# Fitting a minibinder to a Variovorax hydrolase

The surface this binder covers is a largely helical face of an MBL fold metallo-hydrolase from Variovorax boronicumulans, where aliphatic and aromatic side chains lie among histidines and charged residues. The binder has 69 residues in four helices. Every structure here is a computer model, and every effect on binding is predicted from those models rather than measured.

Target sequence: MAALQVIPGHGGVFGDVERALLTARKRLAGLERDPEKHARHAMKVLMKFKLLELHAVSHAEWDAWLAGTPYFELIRARFFAGVSLEALTSDLLAELVTVGAAQSDALGVRNA

Starting binder: SSSEEFAEKVVELLKENPGDENVKKYVKNLPVEDAIFVINELARLLEEGSSEEIKEVALLFIRILSSAQ

Co-folded model of the target and the binder:
Amino acid sequence: MAALQVIPGHGGVFGDVERALLTARKRLAGLERDPEKHARHAMKVLMKFKLLELHAVSHAEWDAWLAGTPYFELIRARFFAGVSLEALTSDLLAELVTVGAAQSDALGVRNA
Amino acid sequence: SSSEEFAEKVVELLKENPGDENVKKYVKNLPVEDAIFVINELARLLEEGSSEEIKEVALLFIRILSSAQ
Repeated sequence: MAALQVIPGHGGVFGDVERALLTARKRLAGLERDPEKHARHAMKVLMKFKLLELHAVSHAEWDAWLAGTPYFELIRARFFAGVSLEALTSDLLAELVTVGAAQSDALGVRNA
Repeated sequence: SSSEEFAEKVVELLKENPGDENVKKYVKNLPVEDAIFVINELARLLEEGSSEEIKEVALLFIRILSSAQ
């Protein structure tokens, strides 16, 4: 069996990725600016790349995907606890539409 | 550099283990701060003339991060 059973941090490909992340995070921590902005950016990146994959999606499917992808709620809870997930992701989609990265209308959401 | 080392390790993970459930589990269990960093770093690599191989791996990694449970 070629399953990866290595506990992160000490060996194998997972350990190598984790060490590289630690090194890069140390340099980011030295700059320590605006973690909420980085969190918002990451959410928008996930949304944009999902639209690149799907091209077009109904509002129902879009909302289900947002609710079913763990990182949206994890980021919301960690950095934006006073805002509902629906309000946060609606605002982020509006930003993508404003910059021409997405389109939204009565039928759904589309990659732009 | 640390960005080059990071990209190489991500490429190794995904090239050797495409579709592996352990890889998916590892990615989905990333701490929130690490996930934010990974997402933003991969996005940066996609915007900066990275090789097509790195772009394909970055897209796959982000797709895994964005997949439903």

Each candidate is compared with the parent, the best design so far. Substitutions always refer to the binder.

## 1. What does E5W+V38W+I39E do?

It is predicted to impair binding severely, and no reliable pose emerges. In the parent, E5 touches target A20, V38 meets target L21, and I39 rests on target A42, V45 and L46. Burying a charge or a bulky ring here could be costly. The starting design remains the parent.

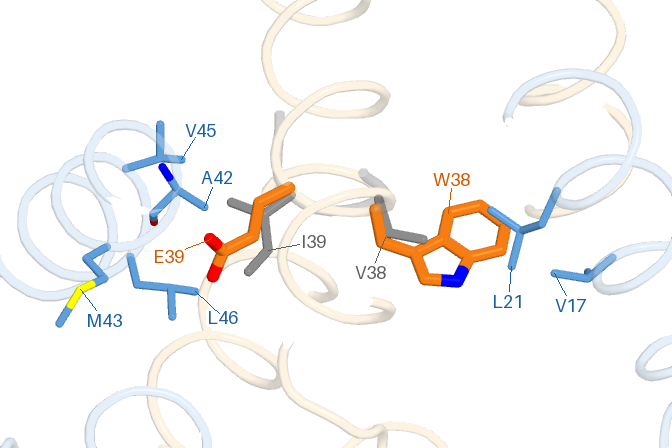
I39E and V38W overlaid on the parent's pose near target L21, A42, V45 and L46, with old side chains gray, new ones orange and target residues blue. Each close-up shows one of several predicted models, with close polar atoms joined by dashes; a bond that most other predictions lack is treated as absent in the text.

## 2. How does I36R+A43R+A68L fare?

This candidate is predicted to bind far more weakly and has no dependable pose. The parent's I36 nestles among target H38, A39, A42, I75 and F79, a mostly nonpolar pocket that probably suits arginine poorly. Contacts of A43 with target V45 and A68 with target G68 are also at stake.

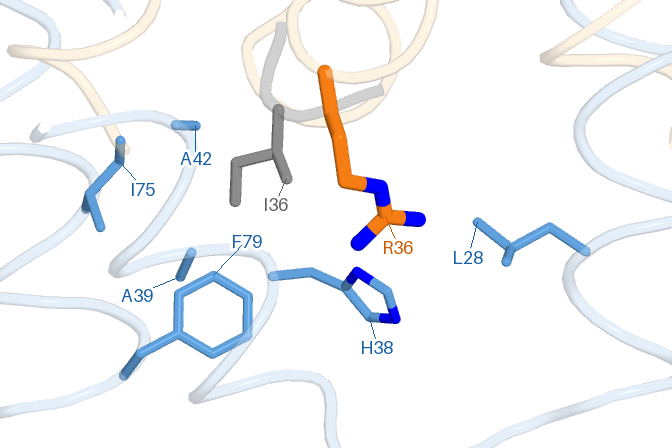
I36R overlaid on the parent's pose near target A39, A42, I75 and F79.

## 3. What about I36R+L65T+Q69N?

The set is predicted to be highly damaging, again without a trustworthy pose. L65 normally leans on target Y71, while Q69 only grazes the target. I36R recurring with different companions strengthens the suspicion against it.

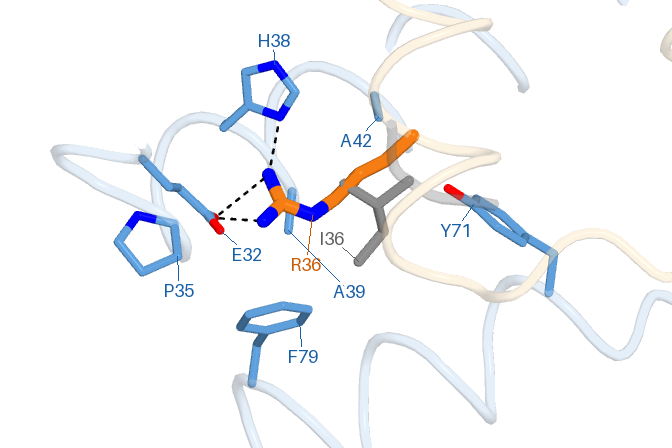
I36R with target H38, A39, A42 and F79.

## 4. Does I39R+I62W+S66T help?

No, it is predicted to diminish binding sharply, leaving the pose uncertain. Like glutamate, arginine puts a charge at I39's nonpolar site. The candidate also enlarges I62, which sits on target F49, and alters S66 beside target W65, so blame may be shared.

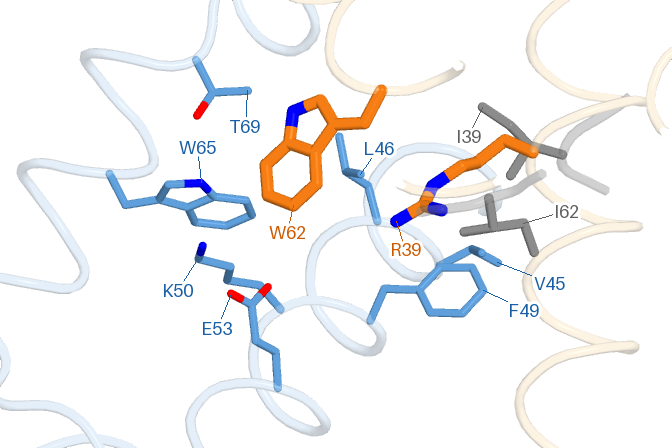
I39R and I62W with target V45, L46, F49 and W65.

## 5. What comes of E12F+N22L+I36W?

Binding is predicted to be much weaker, with no convincing pose. Removing E12's charge near target D16 looks reasonable, and N22 merely touches target L4. Tryptophan may be too large for the I36 pocket.

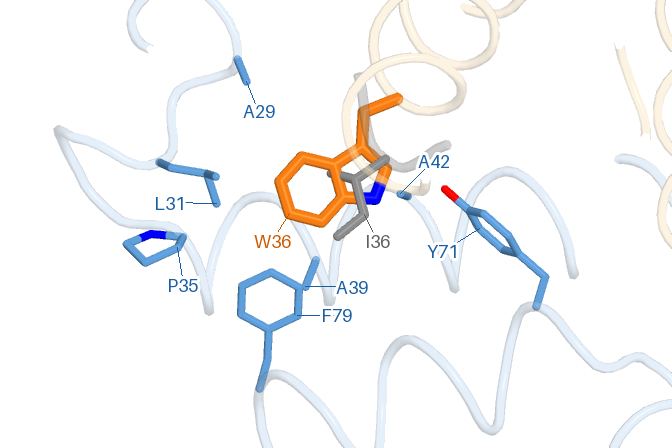
I36W with target A39, A42, Y71 and F79.

## 6. How does K9E+L30E+S66T compare?

It is predicted to impair binding greatly. Binder position 9 lets go of target D16 and V17, and position 30 loses its backbone hydrogen bond to target Y71. T66 keeps contact with target W65, but the pose shifts and helix 1 sheds further contacts. Repulsion between E9 and target D16 may contribute.

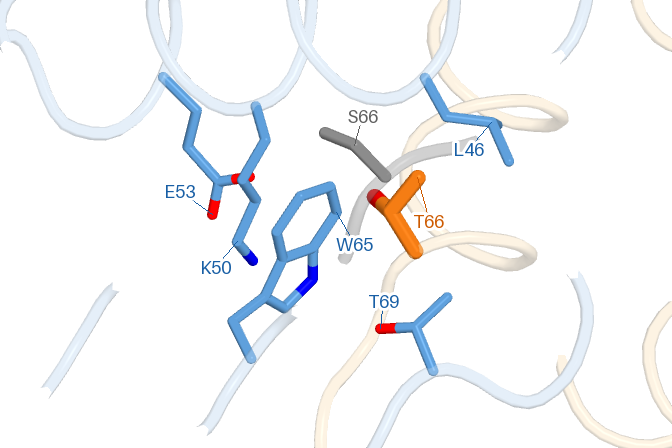
S66T with target L46, K50 and W65.

## 7. What happens with V27L+N40V+I62K?

The candidate is predicted to bind more weakly. V40 cannot reproduce asparagine's hydrogen bonds to target H41 and the backbone of target H38 and A42. Position 27 loses its bond to target Y71. K62 gains a salt bridge to target E53 but approaches the like charge of target K50.

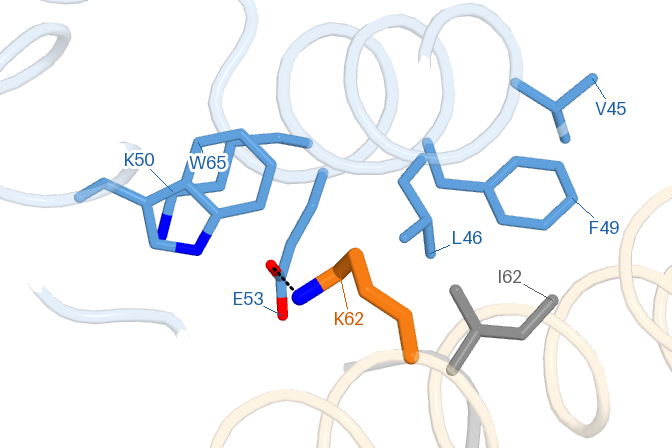
I62K with target F49, K50 and E53.

## 8. What does E33D+E47F+I62Q do?

It is predicted to improve binding and becomes the parent. Q62 keeps the contact with target F49, adds target L46 and K50, and hydrogen bonds to target E53. A neutral amide plausibly suits this spot between opposite charges. D33 preserves the salt bridge to target R78, and F47 makes no lasting contact. No substitution can be credited alone.

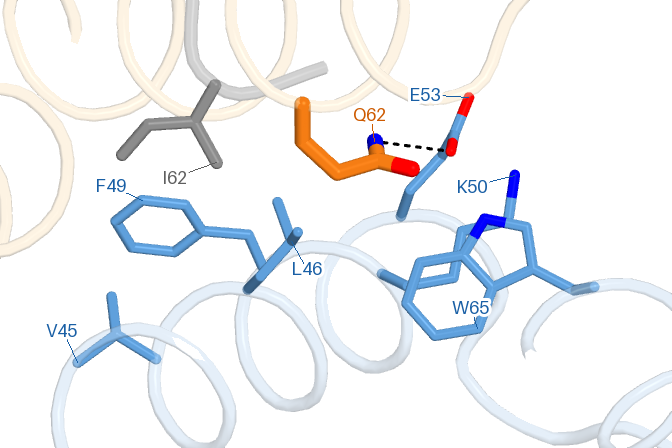
I62Q with target L46, F49, K50 and E53.

## 9. How does N40F+L59K+Q62V fare?

The trio is predicted to be very damaging. F40 lies against target H38, H41 and A42 without hydrogen bonding, V62 forfeits the bond to target E53, and K59 leaves target F49. Nonpolar contact seems a poor replacement for those polar links.

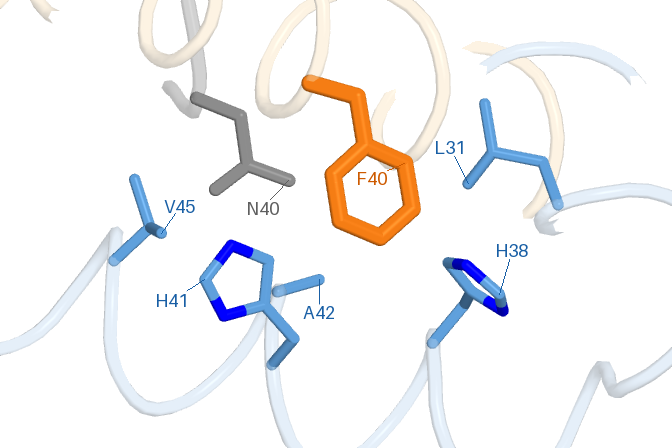
N40F with target H38, H41 and A42.

## 10. What about V32G+I36L+R63F?

It is predicted to diminish binding drastically, and no credible pose remains. Glycine removes the side chain that meets target L74 and I75, and phenylalanine cannot retain R63's salt bridge to target E53. With those losses alongside, the mild I36L cannot be judged separately.

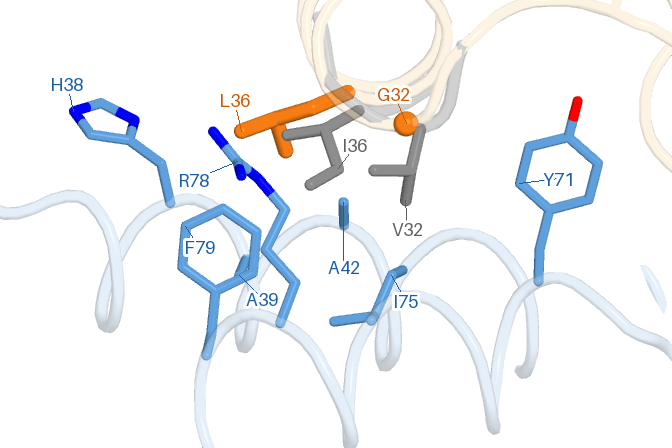
I36L and V32G overlaid on the parent's pose near target A42, I75 and F79.

## 11. Does L42M+L59V+L65K help?

No, this candidate is predicted to bind far more weakly and lacks a reliable pose. The parent's L42 and L59 both touch target F49, and L65 touches target Y71. Changing all three may disrupt the cover over these rings.

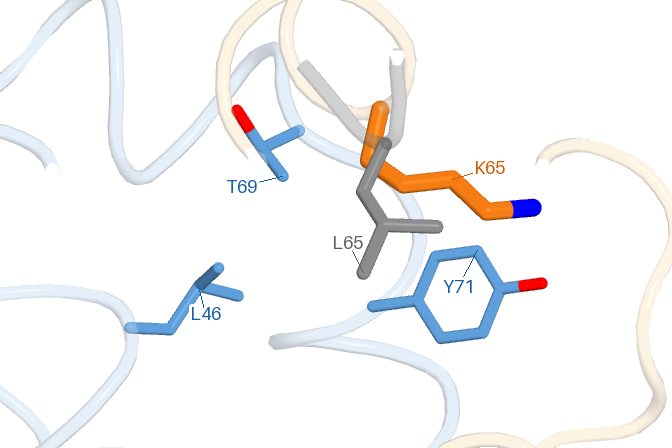
L65K overlaid on the parent's pose near target L46, T69 and Y71.

## 12. What comes of K28G+A43E+G49S?

The combination is predicted to boost binding and is carried forward as the parent. E43 still touches target V45 and adds a hydrogen bond to target H41, as N40 loses its own. G28 keeps the backbone bond to target Y71, which needs no side chain, and S49 has no stable contact. Q62 also gains a bond to target K50, so the benefit may have several sources.

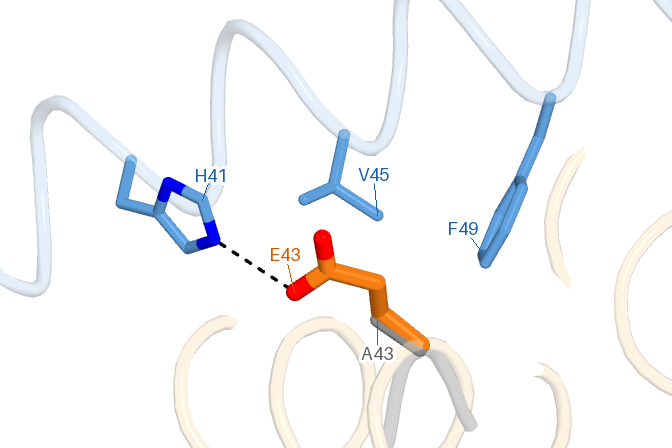
A43E with target H41, V45 and F49, the old binder overlaid on the new pose.

## 13. How does R44K+L59I+L65I compare?

It is predicted to be tolerated, with essentially no change, so the parent stays. I65 retains target Y71 and adds target L46, while I59 leaves target F49 but keeps target L52 and E53. Position 44 makes no persistent contact either way. Conserving side chain character probably helps.

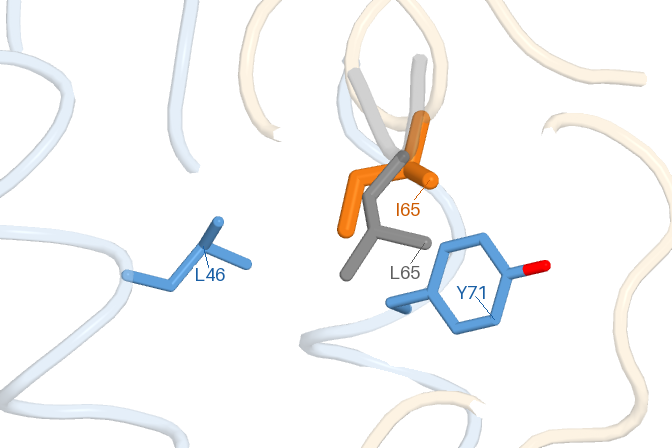
L65I with target L46 and Y71.

## 14. What happens with S3A+N40L+E56Q?

Binding is predicted to be severely impaired. Positions 3 and 56 make little or no contact, which points toward N40L. Leucine matches asparagine's size but cannot bond to the backbone of target H38 and A42. The pose shifts, and G28 releases target Y71.

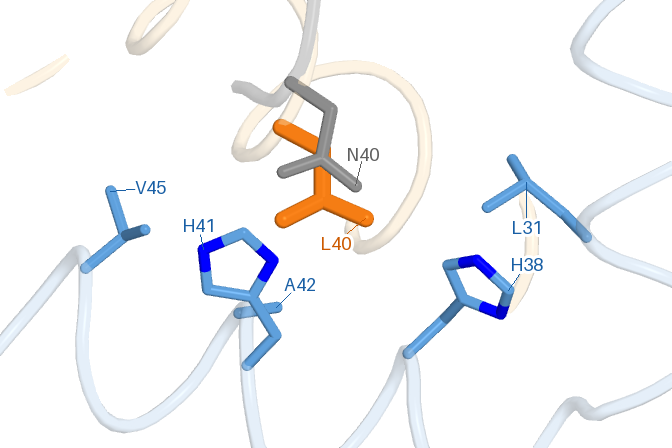
N40L with target H38, H41 and A42, the old binder overlaid on the new pose.

## 15. What does N40Q+L46Y+S66K do?

It is predicted to bind much more weakly, in a shifted pose. Q40 bonds to target H38 but loses the backbone bonds, suggesting that the amide's reach matters. K66 gives up the hydrogen bond to target W65. Y46's added contact with target F49 and L52 does not compensate.

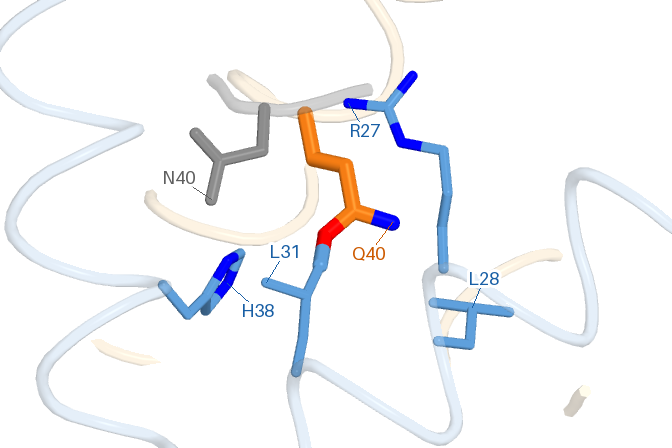
N40Q with target L28 and H38, the old binder overlaid on the new pose.

## 16. How does Y26W+L30K+E43D fare?

It is predicted to diminish binding. Yet W26 adds a hydrogen bond to target E18, K30 forms a salt bridge with that same residue, and D43 keeps target H41 while pairing with target K48. Only A68's contact with target Y71 is lost, so the contacts leave the decline largely unexplained.

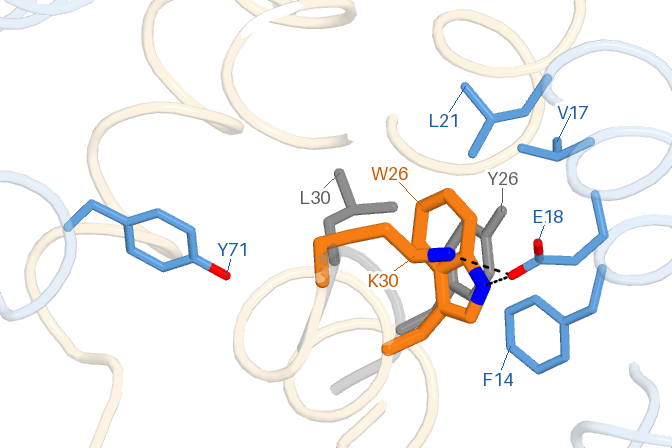
Y26W and L30K with target F14, V17, E18 and Y71.

## 17. What about S2V+S66D+Q69V?

The set is predicted to be strongly damaging. D66 keeps a bond to target W65 and gains a salt bridge to target K50, but sits near the negative target E53, possibly at a cost. Binder L59 and Q62 each lose a packing contact, while the two valines touch little.

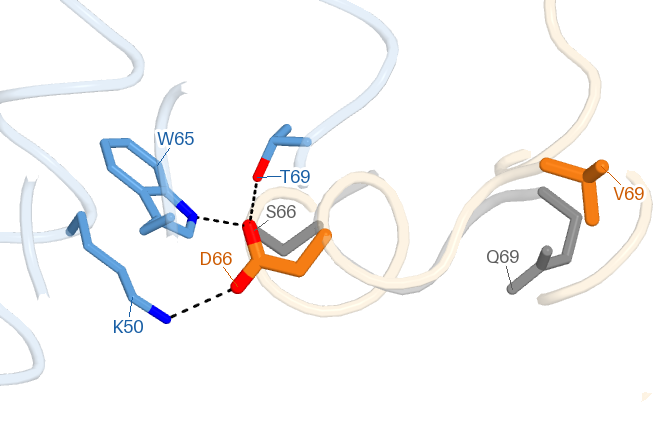
S66D and Q69V with target K50, W65 and T69.

## 18. Does V23I+L30Y+E43A help?

No, it is predicted to impair binding. A43 touches target V45 and F49 but drops the bond to target H41, which N40 regains. I23 leaves target F14, and as the pose shifts, G28 loses target Y71, although Y30 retains it. This does not isolate the value of E43.

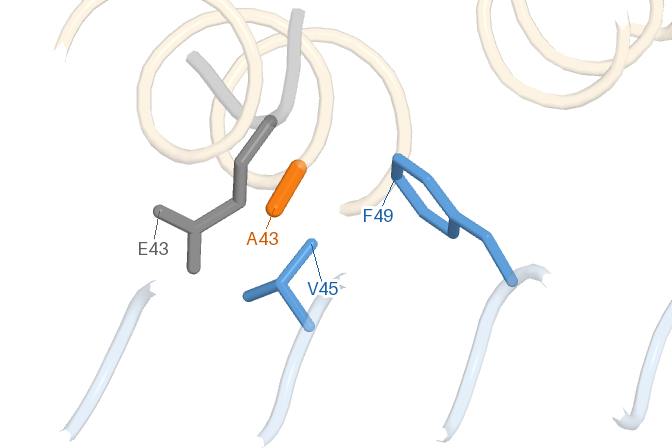
E43A with target V45 and F49, the old binder overlaid on the new pose.

## 19. What comes of F6E+D34S+A68M?

Binding is predicted to stay about the same, and the parent is kept. Position 6 loses target V17 and L21, position 34 loses its salt bridge to target R25, and M68 still touches target P70 and Y71. The pose shifts, and new contacts from binder F37 and N40 to target H38 may offset the losses.

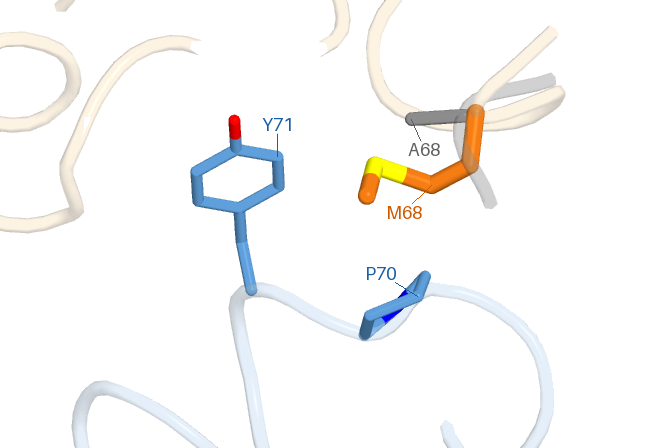
A68M with target P70 and Y71, the old binder overlaid on the new pose.

## What this target wants

The best design is candidate 12, which carries K28G+E33D+A43E+E47F+G49S+I62Q. It has a confidently modelled interface and is predicted to bind far more tightly than the starting binder.

Final binder: SSSEEFAEKVVELLKENPGDENVKKYVGNLPVDDAIFVINELERLLFESSSEEIKEVALLFQRILSSAQ

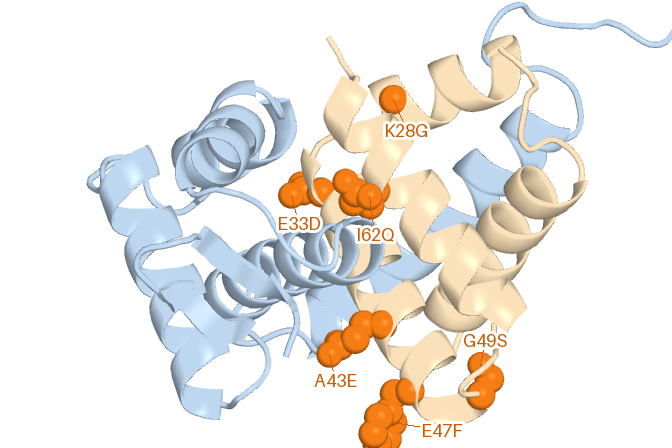
The final complex, with the target pale blue, the binder pale orange and side chains that differ from the start as orange spheres.

The predictions favor a nonpolar center on helix 3, with I36 against target A42, I75 and F79, and I39 against target V45 and L46. Aliphatic side chains at binder positions 42, 59 and 65 cover target F49 and Y71, while the binder backbone at 28 and 30 also holds Y71.

Around that center, they favor well-placed polar groups: N40 for the backbone of target H38 and A42, E43 for target H41, Q62 between target K50 and E53, and a small serine at 66 beside target W65. An acid at binder position 33 pairs with target R78, and R63 with target E53. Binder F6 and D34 appear more negotiable.

Since substitutions always come in threes, the cautions are inferences. The predictions argue against charge at binder positions 36 and 39, extra bulk at 36, and replacing N40 or S66. Added salt bridges alone are no assurance of tighter predicted binding.